# Fitting a minibinder to guanylate kinase

How can a small helical protein cover exposed hydrophobic side chains while also satisfying the backbone groups and charges around them? That is the problem posed by this site on guanylate kinase from Eubacteriales, where helices, strands and loops meet. Everything said here about structures and binding comes from computational prediction, not from measurement.

Target sequence: MKKTGMIVILSAPSGCGKDTVFKEISKIRSDVCESISATTRAPRKGEIEGVNYFFKSTADFENMIEEDSFLEYACYNGCYYGTPAAPALAAVNKGKICFLIIERKGAQKVMKNYPDAVSVFLMPPDIKTLERRLKKRNTESEEAIKKRLKIAEEEIEYASTFNYVIVNNKLEKAVEELNGILDKELEKRNK

Starting binder sequence: MSENQKYFKLLFDAMLSKVKSEKYKEKFRKDYEEILKKAEKLSDEEQNEEFVKLFPKINKNKDQ

Computed backbone of the complex, before any changes:
């Protein structure tokens, strides 16, 4: 029987460690890859074509939209971002776990349009850690506490749309939990 | 209820909503209540450790 992989969406509140968790799972599994997004923003210092992003002109990106070449795309701050379909699906067909580490709008579109994708959301272990990783002021005023709880409520509401929520207290435990989810979900697909 | 307890309550409710079995939902509610009882005698860090131990069990059993 031909082994099949899967798409995994990995998300977290901004700054809450999704890239670090992905790096660690990649060290312990040989069947994991990351989808490389396309974007119309200019490369930043140190970014490499085909490694960080596929950097496209707006015209080229829009041609890809017309050709239905994306799993998802969205506009953020005046720039397009998208997940090219062909390389992601090719990885899945080769038995790879293809991670989509993308922003909220794109993640929501993939979850809606590709319900077989496995979605995993990382949450920090307490509300002050959430605030700190979102780079917000950490104050004790009643109004600041109310704002922190509102932000947490919004993030948790979004997290509740995911198949799995991992509380990232200790990195090695979060990675171990993710690894178990990956094994379980692959097993379901290759029965 | 402390700020962290409100955070954990929101998170617990969100994760519990994905559990299919009413038997497991009730088990996890009891587990959560036992942690709350302990919390009266625990530091914030100790409380966090107790709540964090619960969540992997919910993920593992959500489809049971």
């Amino acid at each position: 029987m031909k082994k099949t992989g899967m798409i995994v969406i990995l998300s977290a509140p901004s700054g809450c460690g999704k890239d670090t968790v992905f790096k660690e799972i990649s060290k312990i599994r040989s069947d994991v890859c990351e989808s490389i997004s396309a974007t119309t923003r200019a490369p930043r210092k140190g970014e490499i074509e085909g490694v960080n992003y596929f950097f496209k002109s707006t015209a080229d990106f829009e041609n890809m939209i017309e050709e239905d070449s994306f799993l998802e795309y969205a506009c953020y701050n005046g720039c397009y971002y998208g997940t090219p379909a062909a390389p992601a699906l090719a990885a899945v067909n080769k038995g790879k776990i293809c991670f989509l580490i993308i922003e909220r709008k794109g993640a929501q579109k993939v979850m809606k349009n590709y319900p077989d994708a496995v979605s995993v959301f990382l949450m920090p272990p307490d509300i002050k850690t959430l605030e700190r990783r979102l780079k917000k002021r950490n104050t004790e005023s009643e109004e600041a506490i109310k704002k922190r709880l509102k932000i947490a409520e919004e993030e948790i509401e979004y997290a509740s749309t995911f198949n799995y929520v991992i509380v990232n207290n200790k990195l090695e435990k979060a990675v171990e939990e993710l690894n178990g989810i990956l094994d379980k979900e692959l097993e379901k697909r290759n029965k | 209820m402390s700020e962290n307890q409100k955070y954990f309550k929101l998170l617990f409710d969100a994760m519990l909503s994905k559990v299919k079995s009413e038997k497991y939902k009730e088990k996890f509610r009891k587990d959560y209540e036992e942690i709350l009882k302990k919390a009266e005698k625990l530091s914030d860090e100790e409380q966090n450790e107790e709540f964090v131990k619960l969540f992997p069990k919910i993920n593992k059993n959500k489809d049971q």

Residues numbered up to 64 belong to the binder, and all higher numbers belong to the target. Initially, binder helix 1 runs from target I127 past I156 to S160, while helix 3 and the tail lie along Y164, V167 and E177. Each variant is made from the incumbent, the best design so far, and compared with it.

## Helix 1 and the tail

What does K6->R/Y7->R/D63->S do to the starting design?

Prediction: The variant ranks far lower, and the model cannot place it with confidence. In the incumbent, K6 rests on L149 and the tail's D63 pairs with K184 and K188. Y7 nestles among M123, D126, I127, A152 and I156 and hydrogen-bonds to the P124 backbone. A charged arginine plausibly suits that largely nonpolar pocket poorly, though the changes cannot be judged separately.

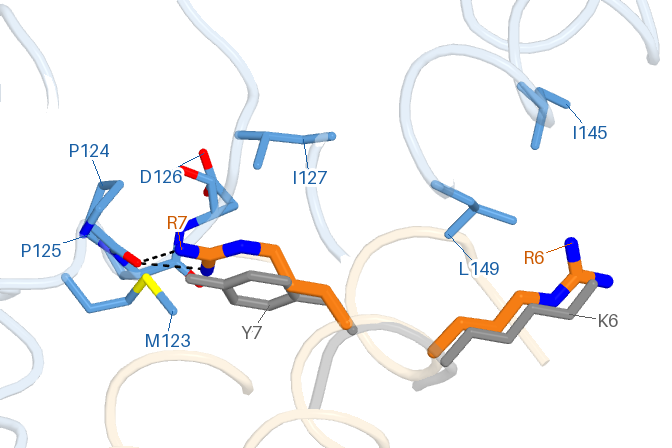
Y7->R and K6->R near target M123, P124, I127 and L149, with old side chains gray, new ones orange and target residues blue. The close-ups each come from a single predicted structure, whose polar contacts are dashed; only those that persist from model to model count as bonds in the text.

How does F8->I/K18->R/D63->Y compare?

Prediction: These changes are predicted to be deleterious. R18 preserves the hydrogen bonds that lysine makes to the backbone of S160 and F162. However, I8 only grazes P125, where phenylalanine packs, and Y63 gives up the salt bridges for faint contact with N163, Y164 and K184. Either loss may contribute.

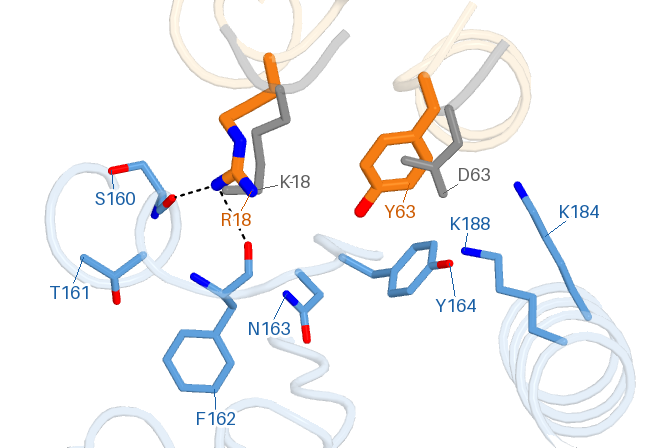
K18->R and D63->Y beside target S160, F162, K184 and K188.

What follows from N4->M/Y7->M/N48->V?

Prediction: By the model, this variant is less likely to bind. M4 packs against I127 but lacks asparagine's hydrogen bond to its backbone. M7 holds on to I127 alone, and nearby L11 loses I156. In helix 3, position 48 stays peripheral, shifting from P125 and D126 toward N169. A flexible methionine seems a poor substitute for tyrosine's broad ring and hydroxyl.

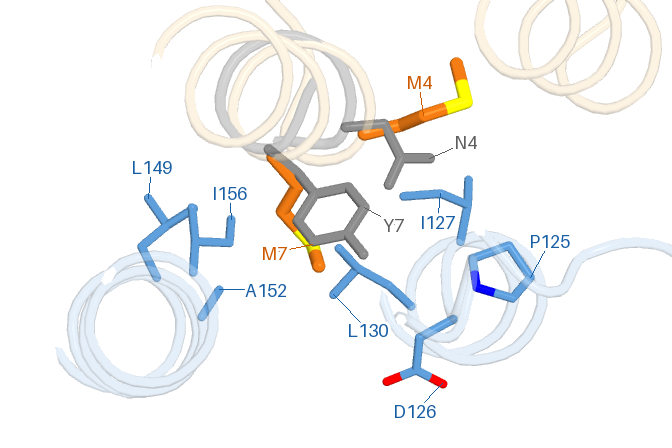
Y7->M and N4->M near target D126, I127, A152 and I156.

What is the effect of K6->Y/M15->V/K18->T?

Prediction: The combination is predicted to be severely damaging, with no reliable binding arrangement. It alters K6 against L149, shortens the side chain covering V165, and removes the lysine at 18. Threonine is probably too short to reach the S160 and F162 backbone, although that is only one possible cause.

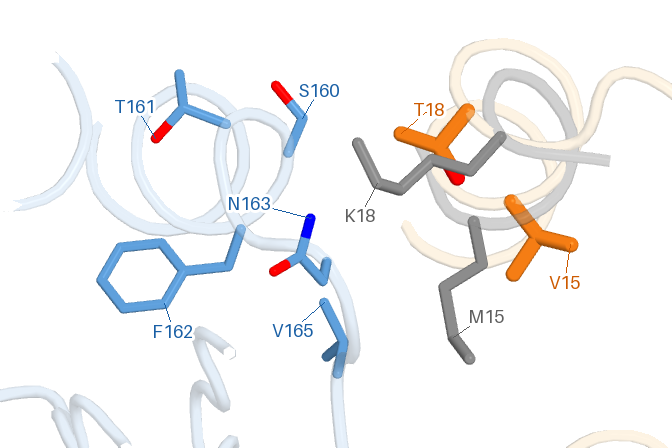
K18->T and M15->V in an overlay of the designs, near target S160, F162 and V165.

Where does E3->S/N4->R/K18->L rank?

Prediction: It ranks much lower. E3 packs on I127, I145 and L149 and forms a salt bridge with R148, despite lying near the like-charged E140; serine merely brushes I145 and L149. R4 finds no lasting partner, and L18 cannot donate a side-chain hydrogen bond. Helix 1 thus loses polar contacts at both ends, which new ones, including binder E49 with K170, apparently fail to offset.

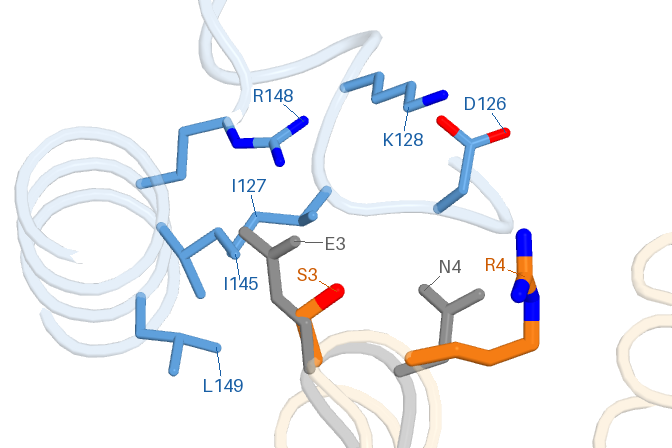
E3->S and N4->R near target I127, I145, R148 and L149.

How does the complex respond to A14->V/M15->I/K62->I?

Prediction: The changes are predicted to be beneficial, and this variant becomes the incumbent. Alanine hardly reaches I156 and S160, whereas V14 packs against both. I15 maintains contact with V165, and I62 with Y164. Binder N59 loses its packing on Y164 but gains a backbone hydrogen bond to K184. Filling the space at 14 is an appealing explanation, though the benefit belongs to the set.

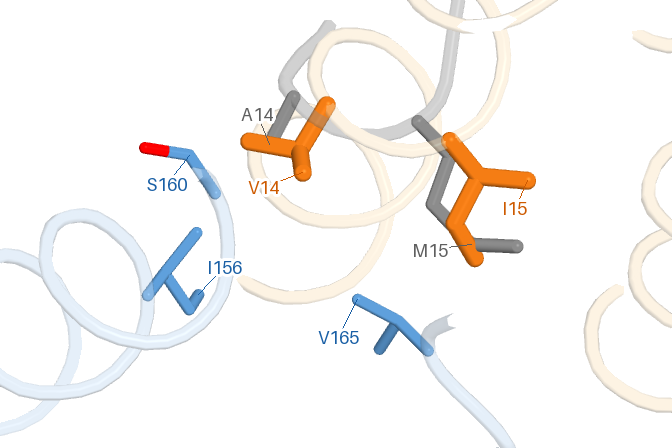
A14->V and M15->I beside target I156, S160 and V165.

## The helix 1 and helix 3 faces

With V14, I15 and I62 carried forward, what does Y7->E/F8->W/N48->R do?

Prediction: It is predicted to destabilize the complex greatly. E7 only skims I127 and L149, W8 loses P125, and R48 makes just glancing contact with P125 and N169. Binder E3 also loses I127 and its R148 salt bridge. A carboxylate is costly to bury, so the start of helix 1 may loosen once tyrosine no longer fills the pocket.

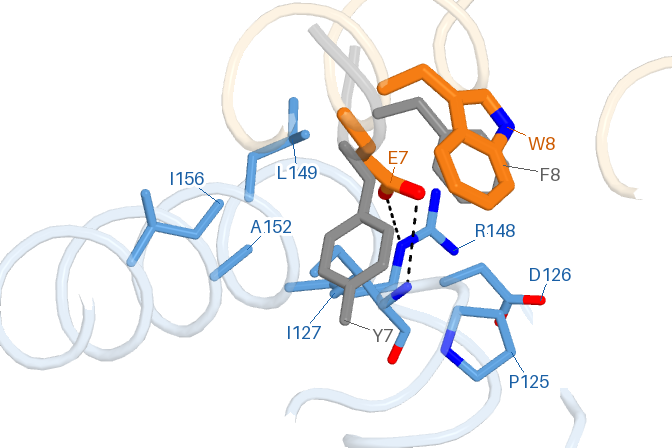
Y7->E and F8->W near target P125, I127, L149 and I156.

How does E3->A/P56->R/N59->D fare?

Prediction: This variant ranks lower. A3 retains only L149 and cannot pair with R148. R56 leaves E177 to hydrogen-bond with N169 and lie against K173. D59 loses asparagine's hydrogen bonds to the V165 backbone, E177 and K184, and sets a negative charge beside E177. Repulsion there probably adds to the cost, despite new links from binder E49 to N169 and K170.

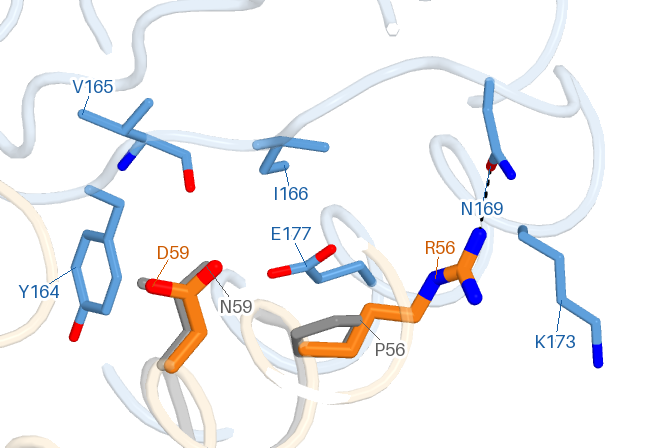
N59->D and P56->R near target V165, N169, K173 and E177.

What comes of F28->M/N48->I/P56->V?

Prediction: The variant is predicted to be advantageous and takes over as incumbent. I48 packs against D126 and N169, turning a marginal position into a real contact, and V56 sits on E177 as proline does. Elsewhere, L11 gains V167 and E49 pairs with K170, while F8 eases away from P125. Replacing proline may also steady helix 3. Position 28, in helix 2, makes no persistent target contact before or after, so contacts cannot explain any part it plays.

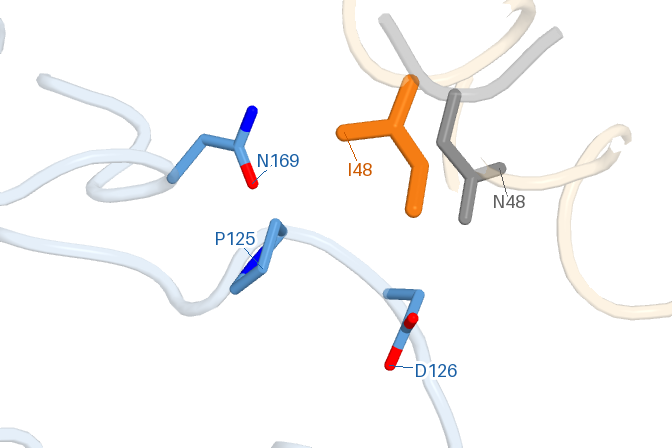
N48->I beside target P125, D126 and N169.

With M28, I48 and V56 also in place, how does F8->M/L10->N/N59->Y perform?

Prediction: It ranks far lower and docks differently. L10's packing on E153 and I156 gives way to N10 on L149, and M8 brushes L134 instead of P125. Y59 abandons V165, E177 and K184, hydrogen-bonding to E153 and lying along I156, E157 and S160. These contacts reflect a displaced binder, perhaps because a bulky ring cannot occupy asparagine's polar niche.

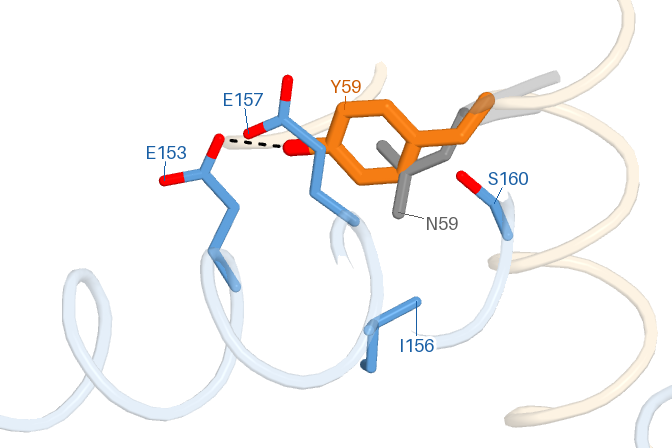
N59->Y in an overlay of the designs, near target E153, I156, E157 and S160.

What happens with K18->I/F55->N/I62->D?

Prediction: By the model, binding becomes far less likely, and no dependable placement emerges. The changes remove K18's hydrogen-bond donor, F55's ring over V167 and I62's nonpolar contact with Y164. Each new side chain seems mismatched to the old partner, so no single culprit stands out.

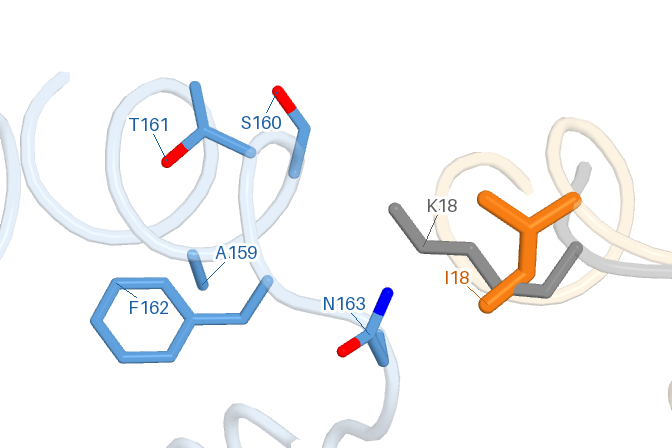
K18->I in an overlay of the designs, beside target S160, T161 and F162.

## The rim and core of the interface

How does N4->R/V56->S/D63->Q affect the design?

Prediction: The changes are predicted to be neutral, and the incumbent stays. R4 loses D126 and the I127 backbone bond, and Q63 loses the K188 salt bridge. S56 replaces packing on E177 with a hydrogen bond. F8 regains P125 and I62 makes a backbone hydrogen bond to K184, while L11 releases V167 and I48 releases D126. Gains may be balancing losses, but N4 and D63 look dispensable, which shifts suspicion to their companion changes in earlier variants.

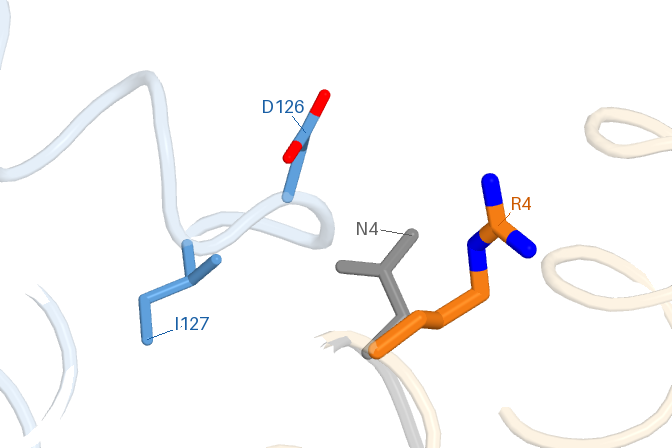
N4->R beside target D126 and I127.

What is the outcome of K18->L/I48->D/V56->P?

Prediction: This set is predicted to be strongly deleterious, leaving the binder's position uncertain. Leucine again removes the donor for the S160 and F162 backbone. D48 would put an acid where isoleucine packs on the acidic D126. Proline returns to the E177 contact, but the starting design accommodates it, so the other changes are likelier causes.

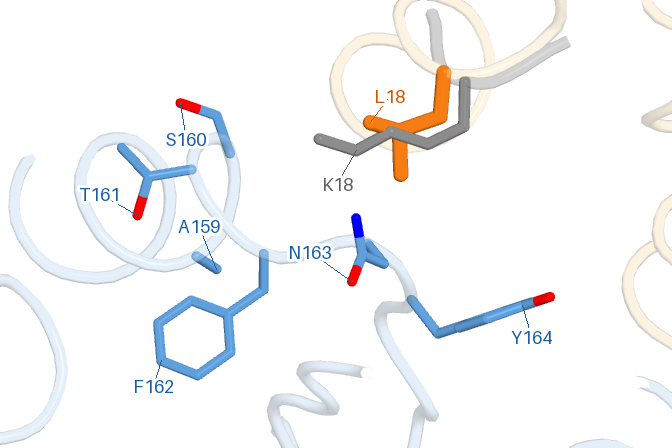
K18->L in an overlay of the designs, near target S160, F162 and N163.

How does Y7->R/L11->Y/K60->Q rank against the incumbent?

Prediction: It ranks much lower. R7 touches the pocket only lightly, and N4 loses its bond to I127. Y11 keeps leucine's contacts with M123, I156 and V167 and takes over the P124 backbone hydrogen bond. L10 gains A152, and position 60 remains barely in touch with K184. Supplying the P124 bond from elsewhere apparently cannot replace the ring's packing at 7.

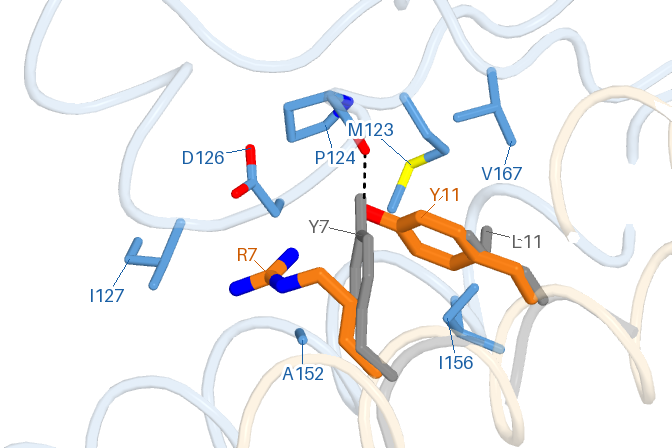
Y7->R and L11->Y among target M123, P124, I127, I156 and V167.

What does F8->Y/E49->R/F55->M do to the complex?

Prediction: It is predicted to destabilize it severely, and the binder adopts another orientation. Y8 loses the light touch on P125. R49 lies on V167 instead of pairing with K170, and M55 moves from V167 to I156. Reversing the charge near K170 and removing the aromatic ring could both unseat helix 3.

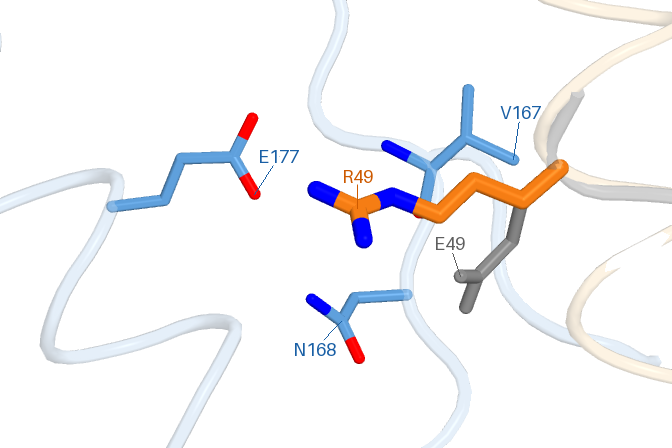
E49->R in an overlay of the designs, near target V167, N168 and E177.

What should be expected of K6->M/F55->V/V56->L?

Prediction: The model finds this variant far less likely to bind and gives it no trustworthy position. Methionine could in principle cover L149 as K6 does, and leucine could meet E177 as V56 does. Valine, however, is much smaller than F55 and may leave V167 uncovered. That fits the other variants at 55, without isolating the cause.

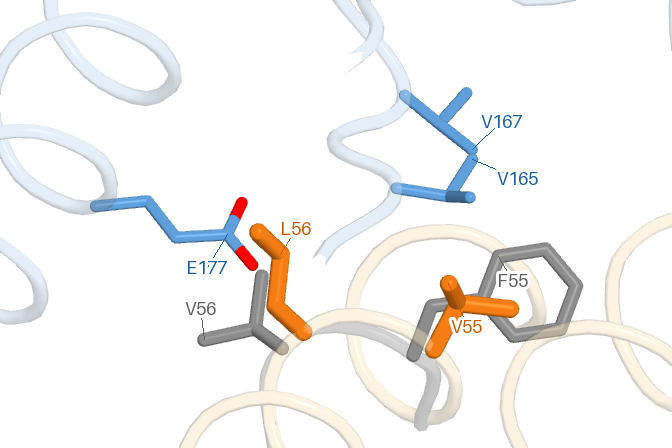
V56->L and F55->V in an overlay of the designs, near target V165, V167 and E177.

How does K6->Q/F8->E/N59->L fare?

Prediction: It is predicted to be highly damaging, with the binder lying differently on the target. Q6 loses L149, and E8 leaves P125 for a salt bridge with R132. L59 lands on I156, E157 and S160, away from asparagine's partners. Leucine matches asparagine roughly in size but lacks its amide, suggesting that hydrogen bonding at 59 helps set the orientation.

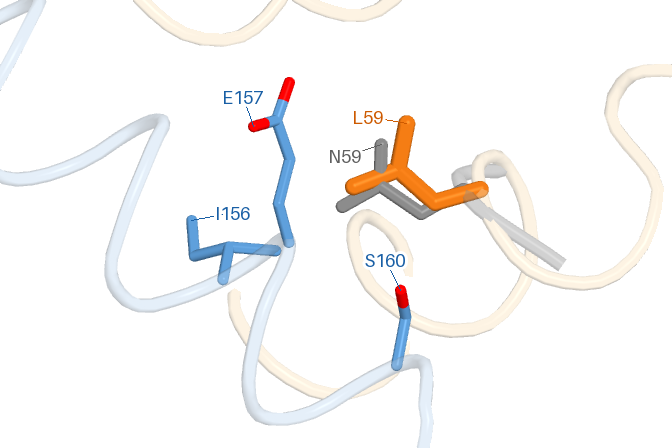
N59->L in an overlay of the designs, near target I156, E157 and S160.

## What this target wants from a binder

The best design overall carries A14->V/M15->I/F28->M/N48->I/P56->V/K62->I. It ranks far higher than the start, and its interface is predicted with confidence.

Final binder sequence: MSENQKYFKLLFDVILSKVKSEKYKEKMRKDYEEILKKAEKLSDEEQIEEFVKLFVKINKNIDQ

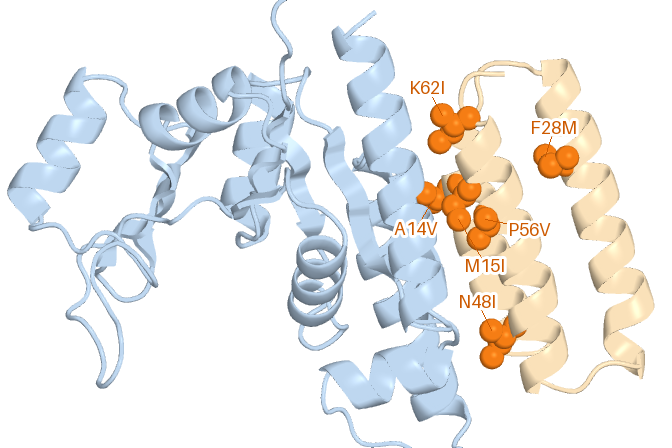
The whole final complex, with the target pale blue, the binder pale orange and side chains that differ from the start as orange spheres.

Since changes always come in groups, each position's role is inferred. On helix 1, the predictions favor tyrosine at 7, filling the M123, I127 and I156 pocket and bonding to the P124 backbone. They favor aliphatic side chains at 10, 11, 14 and 15, covering I156, V165 and V167, and a long hydrogen-bond donor such as lysine at 18 for the S160 and F162 backbone. E3 complements R148. Every variant altering K6 or F8 ranks lower, although F8's faint final contact does little to explain why.

On helix 3 and the tail, the predictions favor phenylalanine at 55 over V167, asparagine at 59 for the V165 backbone and E177, glutamate at 49 opposite K170, and isoleucine at 48 and 62. Position 56 accepts valine or, in one combination, serine, and positions 4 and 63 appear adaptable.

The predictions disfavor charge or a slimmer side chain at 7, short or nonpolar residues at 18, losing the ring at 55 or the amide at 59, and acids placed against D126 or E177.